# Designing a minibinder for a VapC family toxin

The target is a type II toxin-antitoxin system VapC family toxin from an Actinomycetes bacterium.

Target sequence: MVRQTLPAAREAGSATPRPAFLGLHQRGSRLTLYLDASALVKAFLSEPGSDTVLGLLEEAEPRCTSRLSFVECHASFARGQRDERVTSKEVATLIRDFARRWSDLIVVELDGRVGERAGELAHRYWLRASDAIHLASALQLAGDTPPSLRFACWDRRLWEVAGVVGFTRVPEALA

Starting binder sequence: NDEEEEEINFALNQVKQEISYAENELKQLESMLKDAEDDGDEDEKIVLKALIEHAKEELKILKFVKAILEEEKEEVEE

In silico complex, binder last:
């Protein structure tokens, strides 16, 4: 996110996948999975697409998202409570379950490169800042080979732009 | 009970770390804004101010999650 400023945690390499993950060839049809918050939240709240996301999380390696997803998913849990779709006890359970799942994800930091690219994407494709950050984060992982990465999201605008920039999309078609 | 308290503490530690990350990034954004002000770069100032506002709003969400977990911890300890 932040242009030219190096987030201390990100520059220390804490979000960089270990070489073993990056050195694995995609043999056996396993591809890197990137989830935006709309996809990731489906692992915790029962919605259309949840079965797809749960299946992807079981088979994919590595499983990746943005640092931004942490707060976005919690915002979704809070909205579910405000809308009385989940109780206070259920929200506390969701928060604890999310903490365990989050520890298994590879997190792309919001560093200067991601931020600069997100700004360019937001201007070019008229994306919300969060959507642009997700696309920029996935591009940082994919480098020059976007088709080698599966981009999971259920927001139509973000899903469409993910295809334009070359990602393999999940789902393959939105209903 | 003890198992529930351990899960709450795990989540609390995680959200505290996320708050620390967000606070550090906010400090970096504020430093970049000061540099942009010194350089007179009006376009960069506008972008940085928007990013700072967004980061502050997200920090509020994280602190709300922390408060929920702290309340749950007190209830388990009773």

All structures and binding changes here are computed predictions, not experimental observations.

## Design 1

The starting binder has no reliable pose, so its contacts are unknown. Should Glu72Arg, in its second helix, weaken predicted binding?

No, it should bind about as well. Reversing this charge leaves the pose uncertain, and the start remains the running best.

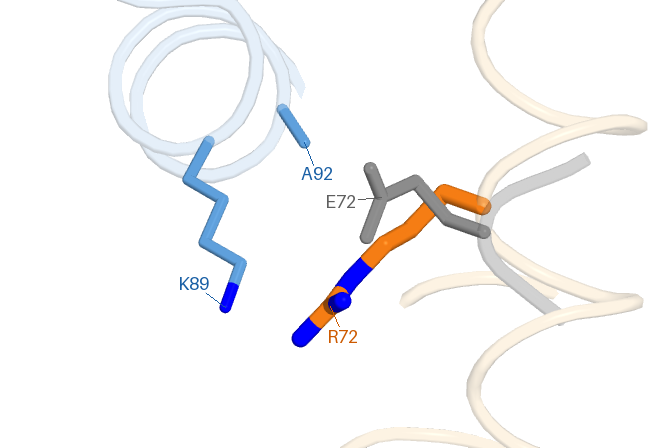
Glu72Arg with target Lys89 and Ala92, showing the old side chain in gray, the new in orange and target residues in blue. These views use one predicted model apiece and draw its polar contacts as dashes; some don't hold up in repeat predictions, and the text doesn't count them.

## Design 2

Does Glu18Asp + Met32Gln, at two first-helix positions without known contacts, improve, impair or maintain predicted binding?

It likely impairs it. Shortening the acid and making position 32 polar yields no dependable pose to explain why.

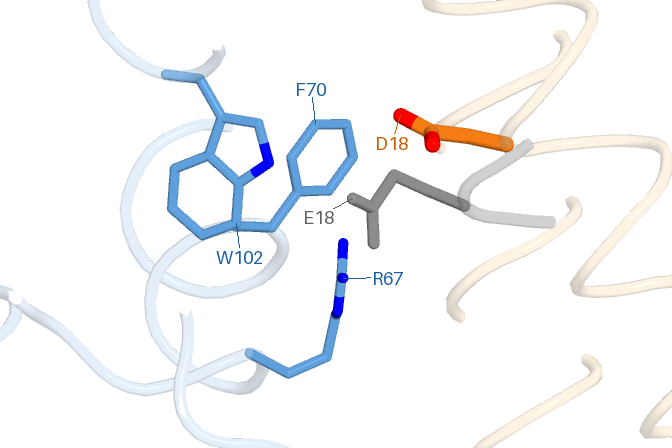
Glu18Asp with target Arg67, Phe70 and Trp102.

## Design 3

Does Glu18Ile + Leu62Lys, one replacement in each helix of the still unplaced binder, leave predicted binding intact?

No, it impairs it. The pose stays unresolved, though putting a charge in place of leucine may cost hydrophobic packing.

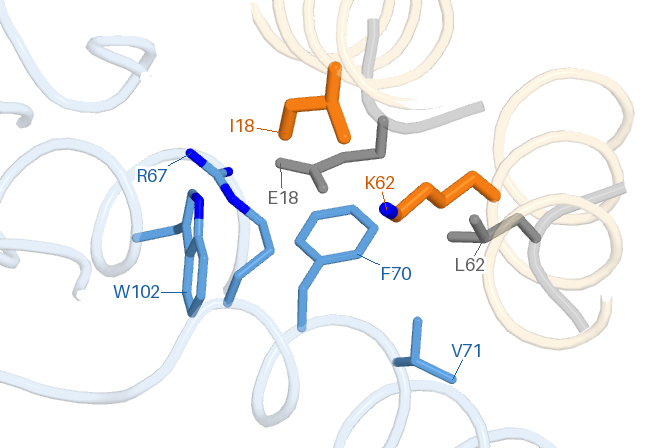
Glu18Ile + Leu62Lys with target Arg67, Phe70, Val71 and Trp102.

## Design 4

Does Val65Asn + Glu72Ile, at second-helix positions with no established partners, raise, lower or preserve predicted binding?

It lowers it. One site turns polar and the other hydrophobic, but no trustworthy contacts show which matters.

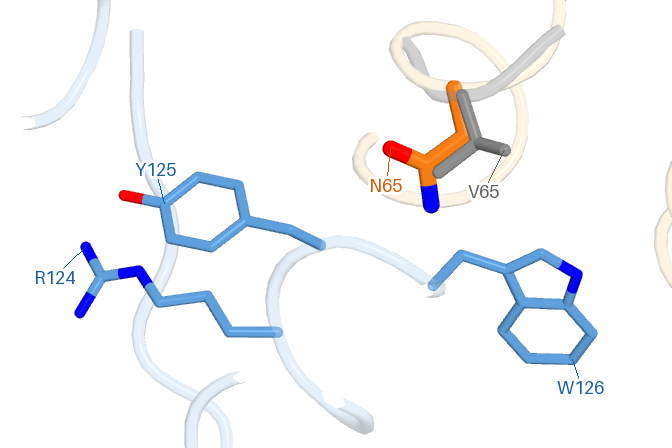
Val65Asn with target Arg124, Tyr125 and Trp126, the old binder laid onto the new pose.

## Design 5

What is expected of Glu7Lys + Val15Lys, at first-helix sites whose partners are unknown?

Binding is likely impaired relative to the running best. The added positive charge may suit this arginine-rich target poorly, though no reliable pose supports that.

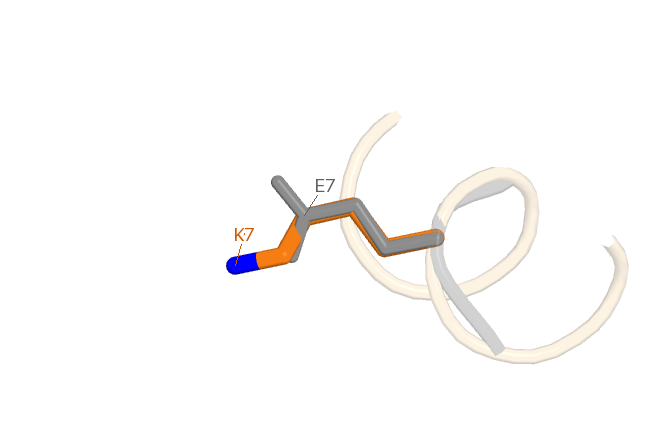
Glu7Lys, with the old binder laid onto the new pose and no target residue close enough to draw.

## Design 6

How does predicted affinity respond to Val15Phe + Glu58Gln, one in each helix and neither with known contacts?

It holds steady. Adding a ring and removing a charge does not settle the pose, and the start is kept.

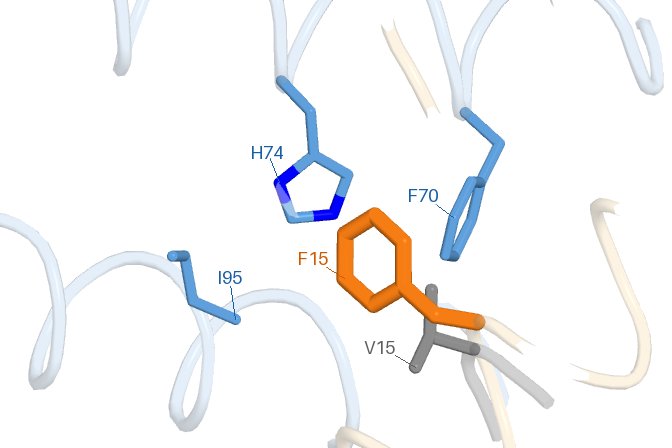
Val15Phe with target Phe70, His74 and Ile95.

## Design 7

Should Ala22Phe + Glu58Phe, again one unplaced residue in each helix, weaken predicted binding?

No, it should bind better, and it becomes the running best. A credible pose emerges, with binder Phe22 against target Arg67 and Val71, and binder Phe58 against target Leu68 and Val71. The rings plausibly cover a shared hydrophobic patch, though neither can be credited alone.

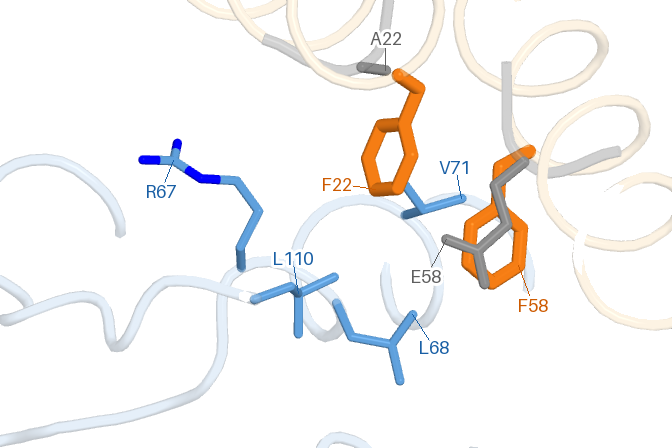
Ala22Phe + Glu58Phe with target Arg67, Leu68, Val71 and Leu110.

## Design 8

Binder Glu7 forms salt bridges with target Arg96 and Arg100, while binder Phe58 covers target Leu68 and Val71. Does Glu7Asp + Phe58Val improve, impair or maintain predicted binding?

It likely impairs it, and the pose becomes uncertain. Both side chains shrink, so either may fall short of its partners.

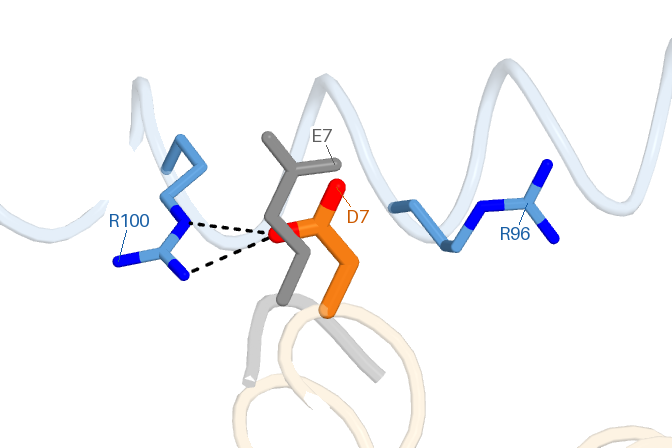
Glu7Asp with target Arg96 and Arg100.

## Design 9

Binder Val15 touches target Phe70, and binder Phe22 meets target Arg67 and Val71. Does Val15Phe + Phe22Thr leave predicted binding intact?

No, it impairs it severely, leaving no dependable pose. Threonine probably covers too little of the patch. A ring at 15 might also crowd this interface, although the unplaced binder tolerated one in design 6.

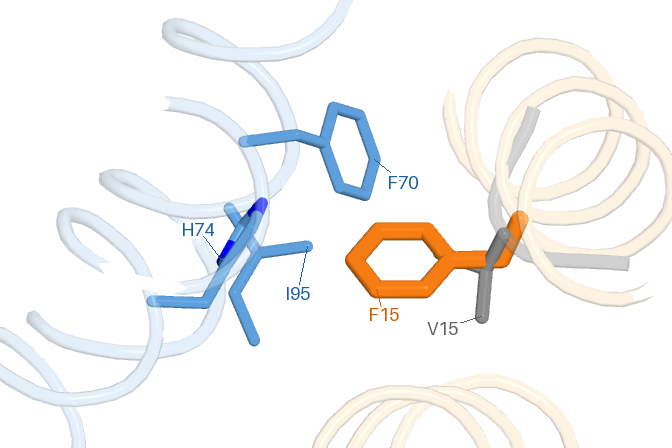
Val15Phe with target Phe70, His74 and Ile95.

## Design 10

Binder Phe58 rests on target Leu68 and Val71, and binder Glu72 pairs with target Arg96. Does Phe58Val + Glu72Asp raise, lower or preserve predicted binding?

It lowers it, and the pose is in doubt. Valine at 58 has now accompanied two losses, but each also shortens a salt-bridging glutamate, so the cause remains open.

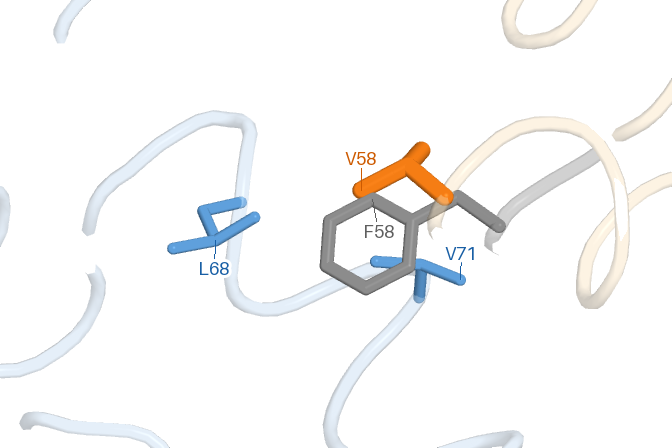
Phe58Val with target Leu68 and Val71.

## Design 11

What is expected of Glu7Lys alone, which replaces the binder's partner for target Arg96 and Arg100?

Binding is likely impaired, and no reliable pose remains. Lysine presumably turns attraction to both arginines into repulsion, consistent with design 5.

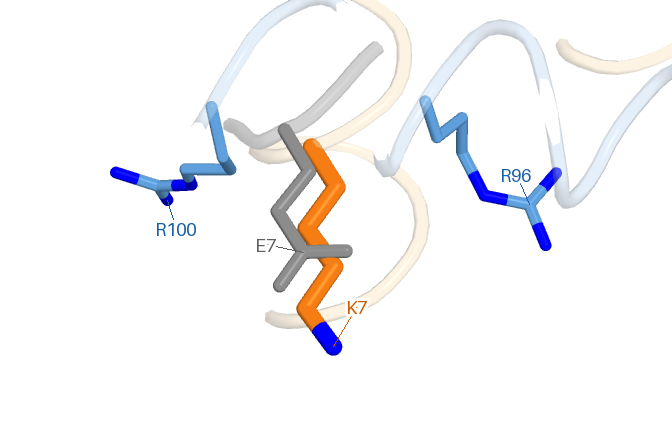
Glu7Lys with target Arg96 and Arg100.

## Design 12

Binder Ile8 only grazes target Arg96, while binder Phe22 lies against target Arg67 and Val71. How does predicted affinity respond to Ile8Val + Phe22Leu?

It falls, and the pose is unresolved. Since position 8 makes so little contact, the lost ring is the likelier cause, suggesting that hydrophobicity alone is insufficient at 22.

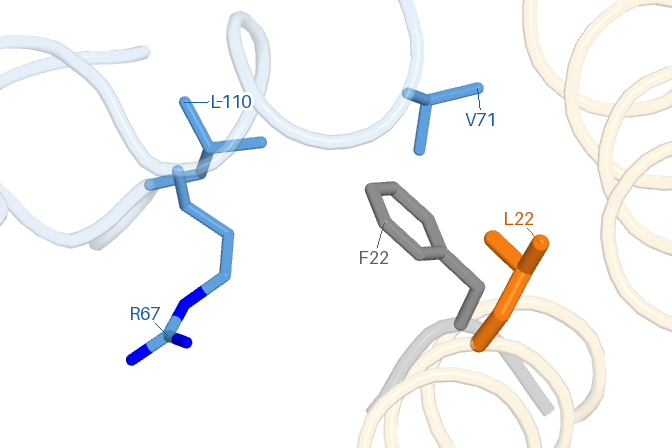
Phe22Leu with target Arg67, Val71 and Leu110, the variant laid onto the earlier design's pose.

## Design 13

Binder Val65, in the second helix, contacts target His74 and Ile95. Should Val65Pro weaken predicted binding?

No, it should bind far better, and it becomes the running best. Pro65 keeps both partners, while neighboring binder Phe64 gains target Phe77, Gln81 and Val91. Proline usually disrupts helices, but here a local bend may bring that ring onto the target.

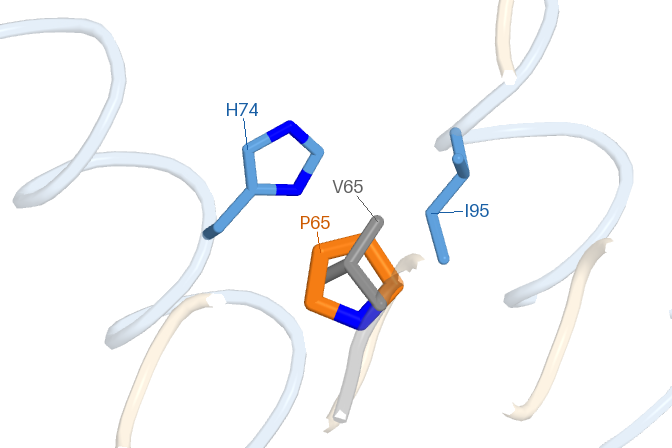
Val65Pro with target His74 and Ile95.

## Design 14

Binder Glu25, in the first helix, has no consistent partner, and binder Phe58 covers target Leu68 and Val71. Does Glu25Ile + Phe58Asp improve, impair or maintain predicted binding?

It likely maintains it, so the running best is unchanged. Ile25 reaches target Leu110, while Asp58 retains only target Val71. Binder Tyr21 gains hydrogen bonds to target Glu109 and the Leu110 backbone, and binder Glu18 packs against target Arg67, but binder Phe10 leaves target Arg100 and Ser103. Gains may offset losses, and the ring at 58 appears dispensable in this setting.

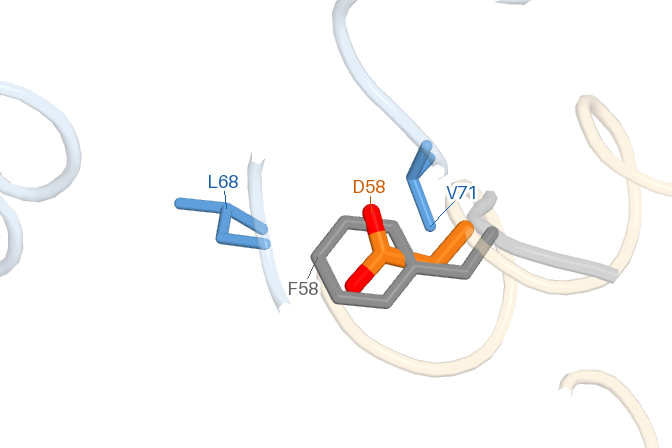
Phe58Asp with target Leu68 and Val71.

## Design 15

Binder Glu18 forms salt bridges with target Arg3 and Arg67 and touches target Phe70. Binder Ile68, in the second helix, meets target Ala92 and Ile95. Does Glu18Asn + Ile68Val leave predicted binding intact?

Yes, and it improves it, so both replacements are kept. Asn18 hydrogen-bonds to target Arg67 and still touches Phe70, while Val68 keeps both partners. Binder Tyr21 gains hydrogen bonds to target Glu109 and the Leu110 backbone, binder Phe22 picks up target Arg67 again, and binder Phe64 loses target Ile95. The smaller side chains may let the helices settle closer, but their contributions cannot be separated.

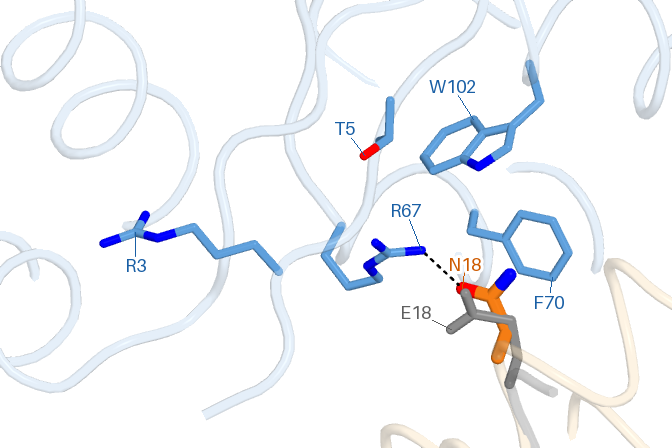
Glu18Asn with target Arg3, Thr5, Arg67, Phe70 and Trp102.

## What the predictions favor

Design 15 is the overall best, combining Glu18Asn + Ala22Phe + Glu58Phe + Val65Pro + Ile68Val. It has a confidently modelled interface and is predicted to bind far better than the start.

Final binder sequence: NDEEEEEINFALNQVKQNISYFENELKQLESMLKDAEDDGDEDEKIVLKALIEHAKEFLKILKFPKAVLEEEKEEVEE

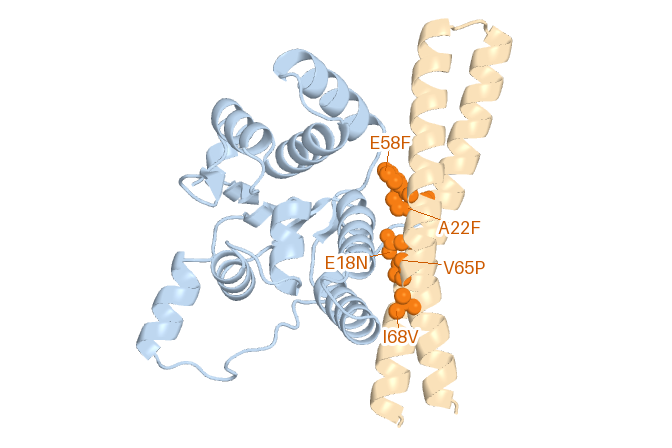
The final complex, with the target pale blue, the binder pale orange and side chains that differ from the start as orange spheres.

The predictions favor hydrophobic cover for target Leu68, Phe70 and Val71, supplied by binder Val15, Phe22, Phe58, Ile61 and Leu62. An aromatic ring seems more important at 22 than at 58. Further along, they favor binder Pro65 against target His74 and Ile95, with binder Phe64 on target Ala78, Gln81 and Val91, and aliphatic residues at binder 68 and 69 on target Ile95.

Polar contacts border this core. Binder Glu7 pairs with target Arg96 and Arg100, and binder Glu72 with target Arg96. Binder Gln14, Asn18 and Tyr21 hydrogen-bond to the target's Ala99 backbone, Arg67 and Glu109–Leu110 loop, respectively.

The clearest thing to avoid is positive charge at binder position 7. Smaller residues at 22, valine at 58, lysine at 62 and shortened acids at 7 or 72 also look unfavorable, though each was tested only alongside another replacement.